# Designing a minibinder against a Bacillaceae HMA2 domain-containing protein

The target is an HMA2 domain-containing protein from Bacillaceae, possibly just one domain of it.

Target sequence: MLGKITEMIFVKNIEKKLKKYDIKMVHFVPGRIRLQSSRWIKNGDLIERIIDELNTQPFVFSVNFTEITGSVVITYDANHVTENHELESWFQILEQVYTTEFLQ

Starting design, an 86-residue minibinder: SSYGPYLQVSLGKNQPSDKKIKSFIEKWHKKNKGADLTQDDIKGKKAAAAEPKDGYDEELFNKVKKDAKKEFPKNDLEFTVKSPDN

The predicted pose of the binder on its target:
Amino acid sequence: MLGKITEMIFVKNIEKKLKKYDIKMVHFVPGRIRLQSSRWIKNGDLIERIIDELNTQPFVFSVNFTEITGSVVITYDANHVTENHELESWFQILEQVYTTEFLQ
Amino acid sequence: SSYGPYLQVSLGKNQPSDKKIKSFIEKWHKKNKGADLTQDDIKGKKAAAAEPKDGYDEELFNKVKKDAKKEFPKNDLEFTVKSPDN
């Protein structure tokens, strides 16, 4: 119970942070995360750097971009990514790229 | 928001080109409203995923299966419903 409550709070905090960049967490299941933004629709330049950075992360199998929906799907080894530490690192990468792009 | 079940579409050993997968997804979205079809990956192999808005959607999954079989008739397609509890 406490672990599930902590996970829900963590996911809600991530969703809140992403919302200010117009990014939705459409699906989050063990081993697969889908993010979506209207800004990414047919605009691969913005998301390309994020995709490249995420592909280098431990236990990430792939990061796939779908231009027409503006969707990024991250697949990963759920047996090794069982805590919020790795997920937080991935979302920090996303936030850092957006902060750099918007502040410049 | 609720993270419900989705349909994974394995495109088999004879992987179609990225262009063909993107074309299938674009055609899908032109014909179908309210359901997202995206590129996906199954252990390094290209795939697609159909993600209903509200829980299990058998009608959507059957439509995606039918359309995928039309688009990729020579591929060894596999269809798997994935759930957040597994």

All structures and binding outcomes here come from computation, not from measurement.

The binder's second strand lies against the target's sheet, with a backbone hydrogen bond from Gln39 to target Thr66. Binder Asp36, Asp40 and Glu51 form salt bridges in the patch around target Arg32 and Arg34. The binder's first helix rests on target Thr66, Ile68 and Thr69, and its N-terminal loop covers target Met25 through Phe28. Each step alters the current lead, the best binder so far.

## Step 1: I25Y/D41E/A49L

Problem: Binder Ile25 rests on target Thr66, Asp41 meets target Ser62, and Ala49 grazes target Arg32. What happens when all three grow?

Solution: Predicted binding is reduced, and the variant has no reliable placement. Crowding is plausible, but no single substitution can be blamed.

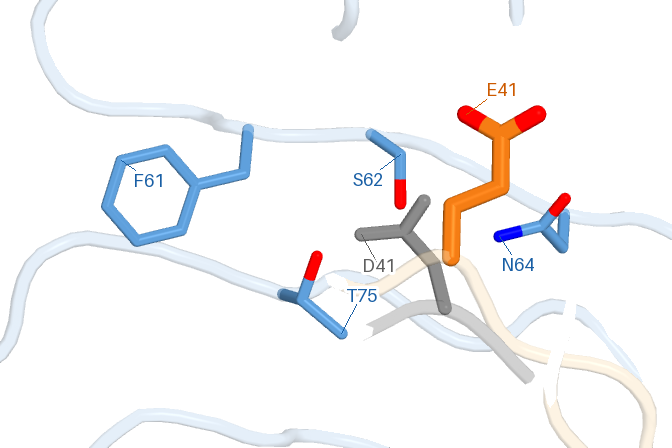
D41E overlaid on the earlier pose near target Ser62 and Asn64, with the old side chain gray, the new one orange and target residues blue. These views use one predicted model apiece and draw its polar contacts as dashes; a bond that most other predictions lack is treated as absent in the text.

## Step 2: Y3H/E26D/A49F

Problem: Binder Tyr3 hydrogen-bonds to target Glu15 and covers target Met25 through Phe28. Glu26 touches target Ile68, and Ala49 skims target Arg32. How do histidine, aspartate and phenylalanine compare?

Solution: They reduce predicted binding and leave the docking uncertain. Lost reach at 3 and 26, or bulk at 49, may be responsible.

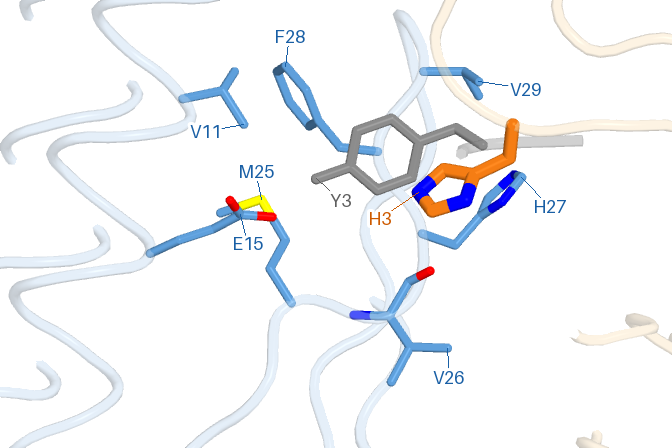
Y3H near target Glu15 and Met25 through Val29.

## Step 3: D40S/D41V/A49M

Problem: Binder Asp40 forms a salt bridge with target Arg32, which Ala49 brushes, and Asp41 contacts target Ser62. What follows from neutralizing both acids and lengthening residue 49?

Solution: Predicted binding is reduced, with no dependable pose. Serine cannot keep the salt bridge, though the other substitutions may also contribute.

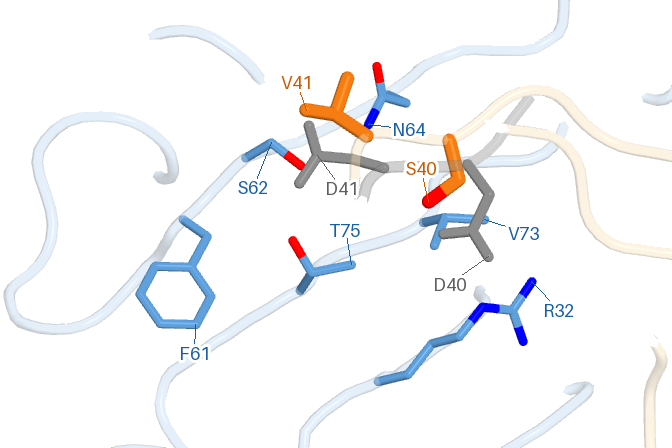
D40S/D41V overlaid on the earlier pose near target Arg32 and Ser62.

## Step 4: D40E

Problem: Binder Asp40, in the second strand, pairs with target Arg32. What does an extra methylene do?

Solution: Predicted binding is improved, and D40E enters the current lead. Glu40 keeps the salt bridge and reaches target Val73, as does binder Thr38, while binder Gly4 gains a backbone hydrogen bond to target His27. The longer acid probably adds packing without sacrificing charge pairing.

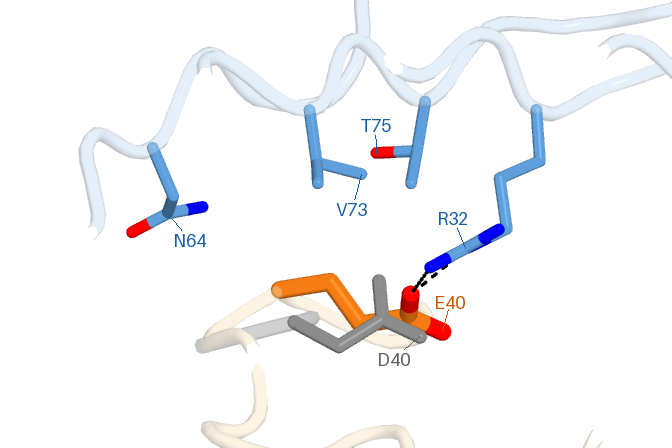
D40E beside target Arg32 and Val73.

## Step 5: K22D

Problem: Lys22, in the binder's first helix, only grazes target Glu67. How does reversing its charge affect binding?

Solution: Predicted binding is sharply reduced, and no trustworthy pose emerges. Repulsion is conceivable, but so faint a contact hardly explains so large a loss.

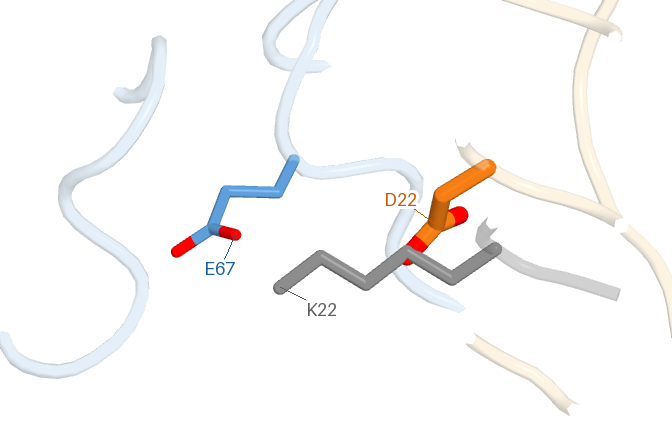
K22D near target Glu67.

## Step 6: E51A

Problem: From the binder's third strand, Glu51 touches target His27 and forms salt bridges with target Arg32 and Arg34. What does alanine do here?

Solution: It greatly reduces predicted binding, leaving the placement unresolved. The likely cause is losing a carboxylate that holds both arginines.

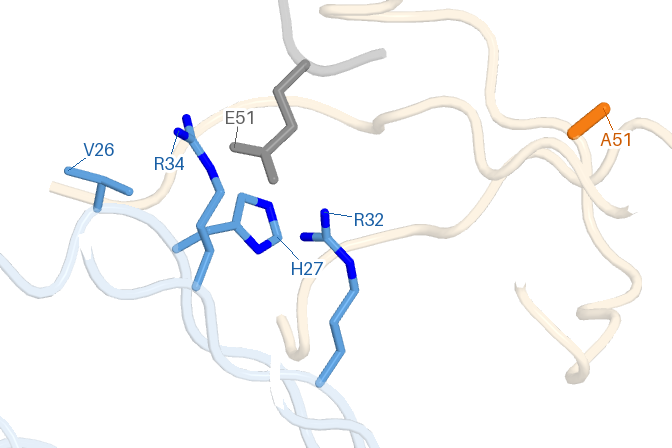
E51A overlaid on the earlier pose near target His27, Arg32 and Arg34.

## Step 7: I25L/D36N/T38W

Problem: Binder Ile25 contacts target Thr66, and Asp36 pairs with target Arg34. Thr38 hydrogen-bonds to target Arg32 amid target Arg34, Thr66 and Val73. How do leucine, asparagine and tryptophan fare?

Solution: Predicted binding is strongly reduced, without a credible pose. Tryptophan may overfill threonine's niche, although its effect is not isolated.

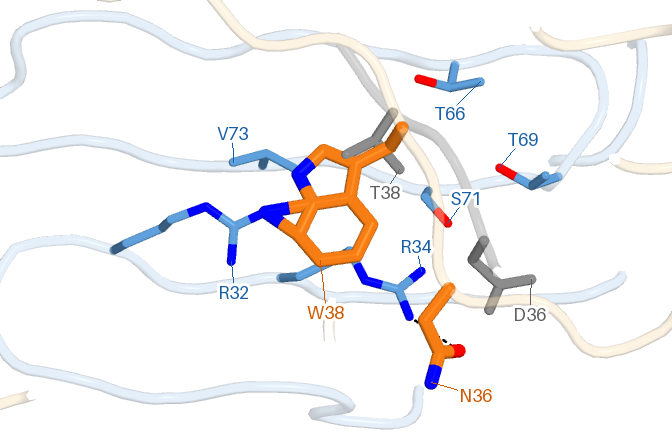
D36N/T38W near target Arg32, Arg34, Thr66 and Val73.

## Step 8: A48V

Problem: Ala48, in the binder's third strand, has no lasting target contact. Does valine make a difference?

Solution: Predicted binding is essentially unchanged, so the current lead stays. Val48 also remains off the interface. Binder Asp41 gains a backbone hydrogen bond to target Ser62 while Glu40 leaves target Val73, perhaps an even trade.

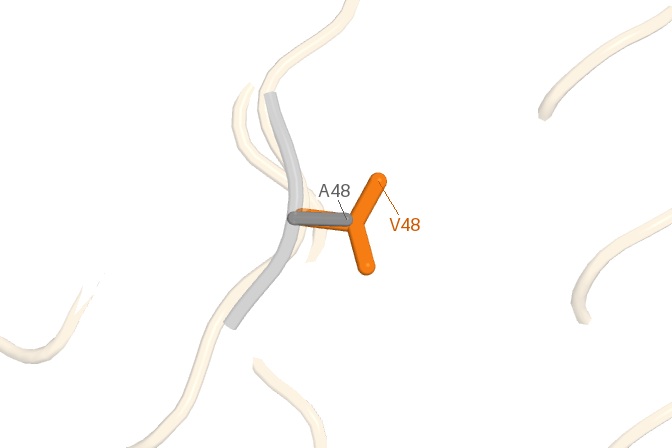
A48V, with no target residue close enough to draw.

## Step 9: K22Q/E26Q/E40L

Problem: Binder Lys22 skims target Glu67, Glu26 touches target Ile68, and Glu40 engages target Arg32 and Val73. What if all three lose their charge?

Solution: Predicted binding is greatly reduced, and the pose becomes unreliable. Leucine cannot form a salt bridge with target Arg32, a likely but unproven cause.

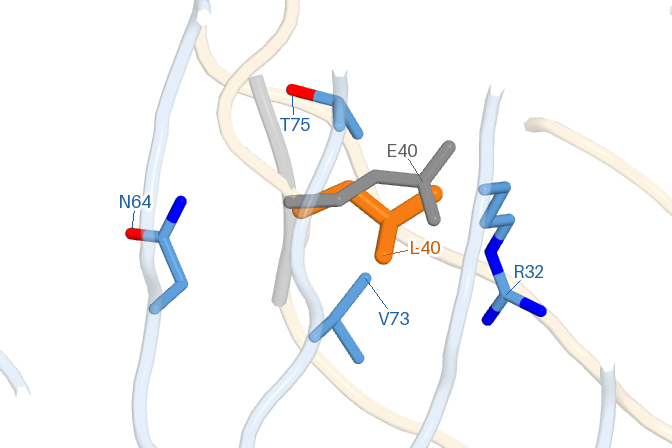
E40L overlaid on the earlier pose near target Arg32 and Val73.

## Step 10: S2Q/D36T/D67A

Problem: Binder Ser2, in the N-terminal loop, and Asp67, in the second helix, lack steady target contacts. Asp36 pairs with target Arg34 and touches target Thr69. What do these replacements bring?

Solution: Predicted binding is improved, and all three join the current lead. Gln2 hydrogen-bonds to target Glu15 and the backbones of target Met25 and Phe28, and rests on target Val26. Binder Tyr3 gives up target Glu15, Val26 and His27. Thr36 touches target Arg34 without a salt bridge, and Ala67 stays clear. Glutamine's long polar side chain may anchor the loop, but the credit belongs to the set.

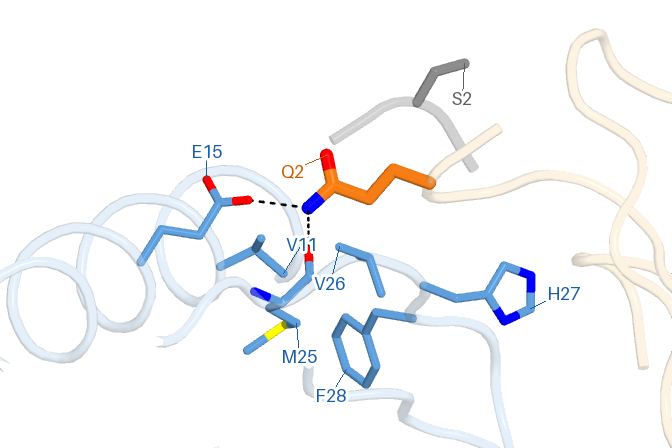
S2Q beside target Glu15, Met25, Val26 and Phe28.

## Step 11: K43L

Problem: Lys43, in a binder loop, lies against target Phe61. How does leucine compare beside this ring?

Solution: Predicted binding is sharply reduced. Leu43 still touches the ring, but binder Gln2 loses target Met25 and Val26, and Thr38 trades target Thr66 for Arg34. The binder may shift as a whole; the local contact offers no explanation.

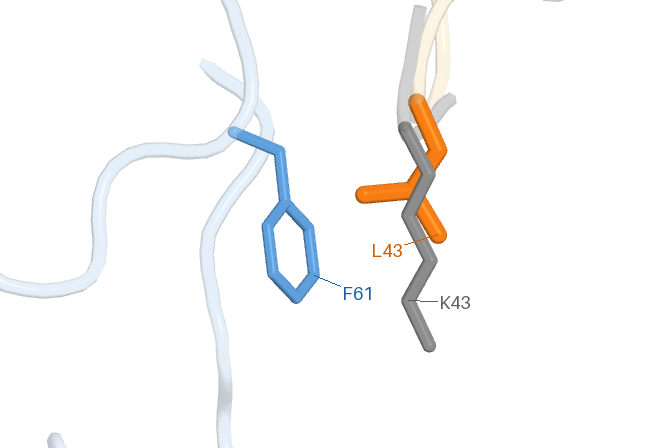
K43L beside target Phe61.

## Step 12: D41T

Problem: Binder Asp41 touches target Ser62 and makes backbone hydrogen bonds with target Ser62 and Thr75. What does threonine change?

Solution: It improves predicted binding and is carried into the current lead. Thr41 keeps target Ser62 and swaps Thr75 for target Asn64, bonding through backbone and side chain. Binder Glu40 regains packing on target Arg32 and Val73. Threonine probably suits this polar edge because it favors strands and offers a hydroxyl.

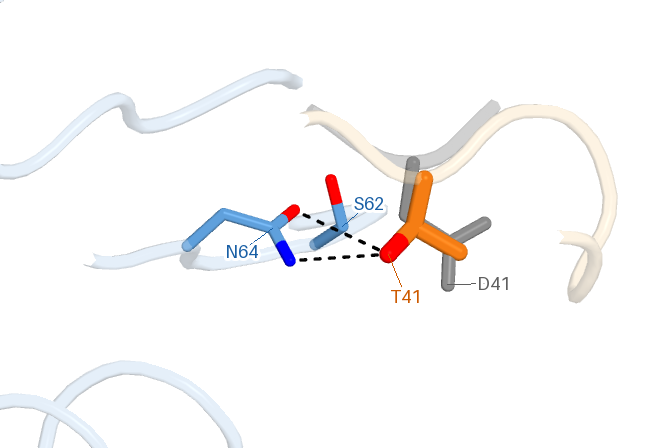
D41T beside target Ser62 and Asn64.

## Step 13: A48V

Problem: Binder Ala48 still has no steady target contact. How does valine behave in the present background?

Solution: This time predicted binding is reduced. Val48 makes no lasting contact, but binder Glu40 loses its packing on target Arg32 and Val73, suggesting an indirect, context-dependent effect.

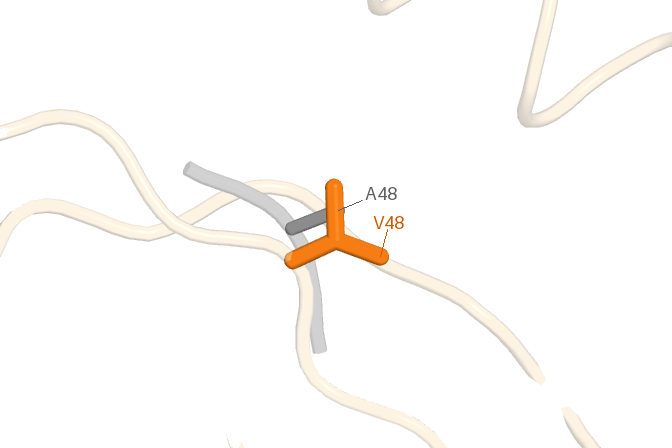
A48V, with no target residue within drawing range.

## Step 14: K22D/K45R/L60E

Problem: Binder Lys22, Lys45 in the third strand and Leu60 in the second helix now make no steady target contacts. What is the combined effect of replacing them?

Solution: Predicted binding is about unchanged, and none is kept. Asp22 sits near the like charge of target Glu67, while Arg45 and Glu60 stay clear. The earlier K22D loss therefore seems to depend on the surrounding sequence.

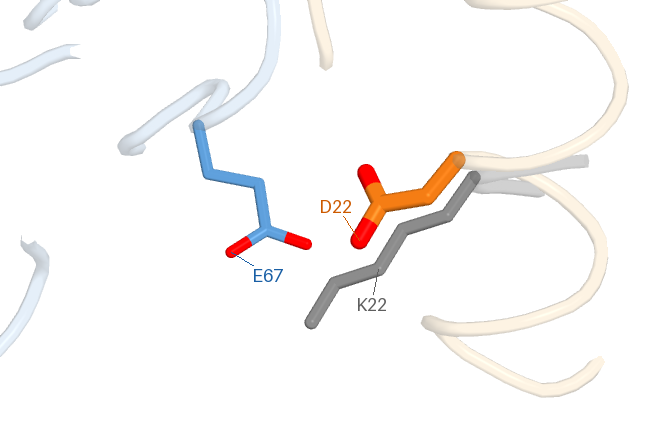
K22D near target Glu67.

## Step 15: Q8L

Problem: Gln8, in the binder's first strand, has no regular target partner. What does a hydrophobic replacement do?

Solution: It leaves predicted binding roughly unchanged and is not adopted. Binder Thr41 loses packing on target Ser62, but Leu8 finds no partner, which probably limits its influence.

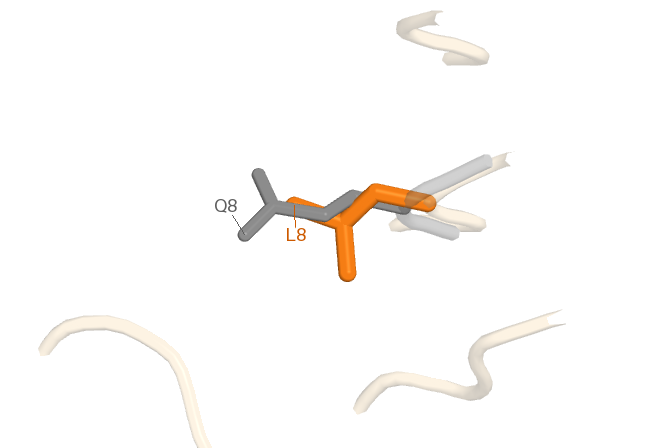
Q8L, with no target residue near enough to show.

## Step 16: N75Q

Problem: Binder Asn75 occupies a loop without steady target contact. What follows from lengthening its amide side chain?

Solution: Predicted binding is reduced. Gln75 stays off the interface, yet binder residues 40 to 42 gain contacts with target Thr75 while losing packing on target Arg32, Val73 and Ser62. The strand may settle less favorably, for unclear reasons.

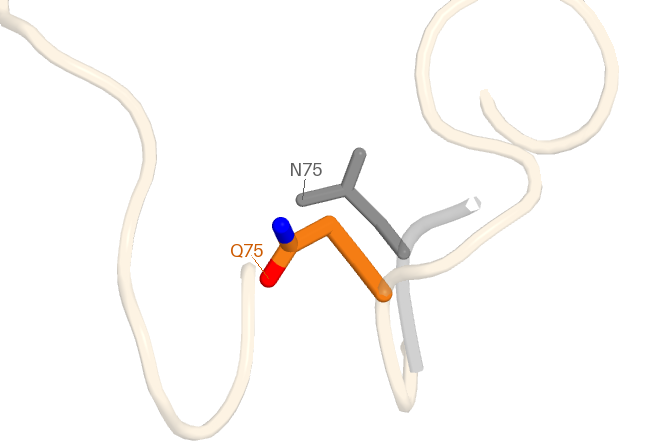
N75Q, with no target residue close enough to draw.

## Step 17: D54K

Problem: Asp54, in a binder loop, lacks a steady target contact. Does reversing its charge matter?

Solution: Predicted binding is practically unchanged, so the current lead stands. Lys54 likewise engages nothing, and is probably too remote to matter.

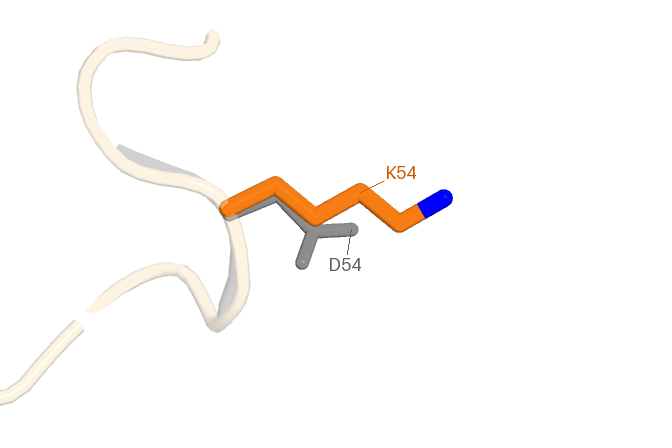
D54K, with no target residue within drawing range.

## Step 18: S10D/A48V/D54K

Problem: Binder Ser10, in the first strand, Ala48 and Asp54 all lack steady target contacts. How do these substitutions act together?

Solution: They reduce predicted binding. None gains a target partner, but binder Glu40 exchanges packing on target Arg32 and Val73 for Thr75. This resembles A48V alone in step 13, though S10D may contribute.

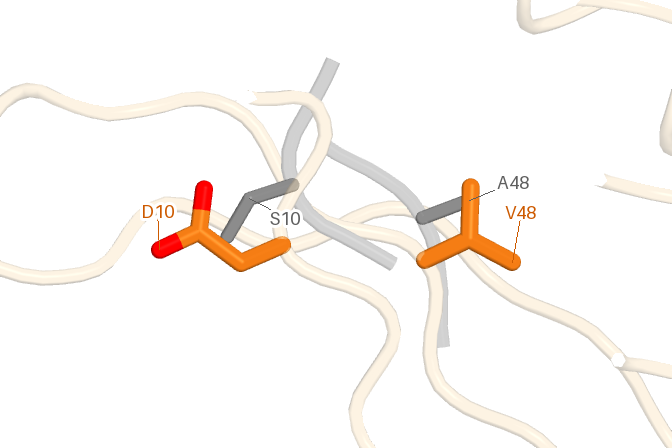
S10D/A48V, with no target residue near enough to show.

## The final design

The best design comes from step 12 and carries S2Q/D36T/D40E/D41T/D67A. Its predicted binding is greatly improved over the start, and its interface is modelled with confidence.

Final sequence: SQYGPYLQVSLGKNQPSDKKIKSFIEKWHKKNKGATLTQETIKGKKAAAAEPKDGYDEELFNKVKKAAKKEFPKNDLEFTVKSPDN

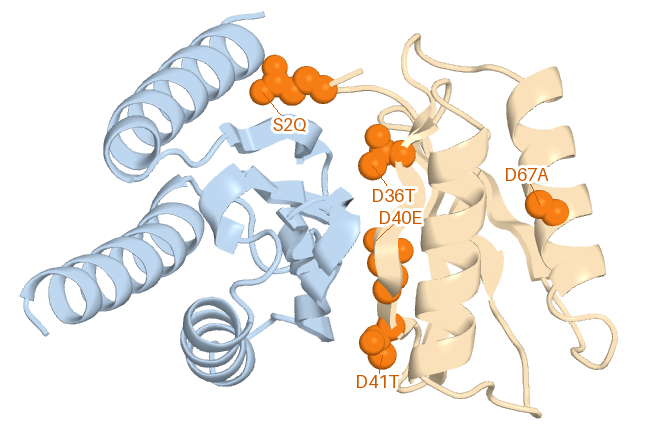
The final complex, with the target pale blue, the binder pale orange and side chains that differ from the start as orange spheres.

## What this target wants

The predictions favor binder acids facing the target's arginines: Glu51 bridging Arg32 and Arg34, and Glu40, long enough to pair with Arg32 while touching Val73. The acid at binder position 36 appears dispensable.

Along the binder's second strand, they favor compact polar residues: Thr41 against target Ser62 and Asn64 and, less certainly, Thr38 near target Arg32 and Thr66. Gln2, tested only in combination, supplies hydrogen bonds around target Glu15 and Met25. Binder Ile25, Glu26 and His29 provide packing on target Thr66 and Ile68.

The predictions argue against removing the acid at binder position 40 or 51, placing leucine at 43 and, tentatively, adding bulk at 38 or 49. Even substitutions away from the interface, such as A48V and N75Q, can reduce predicted binding, apparently by loosening Glu40's fit against the target.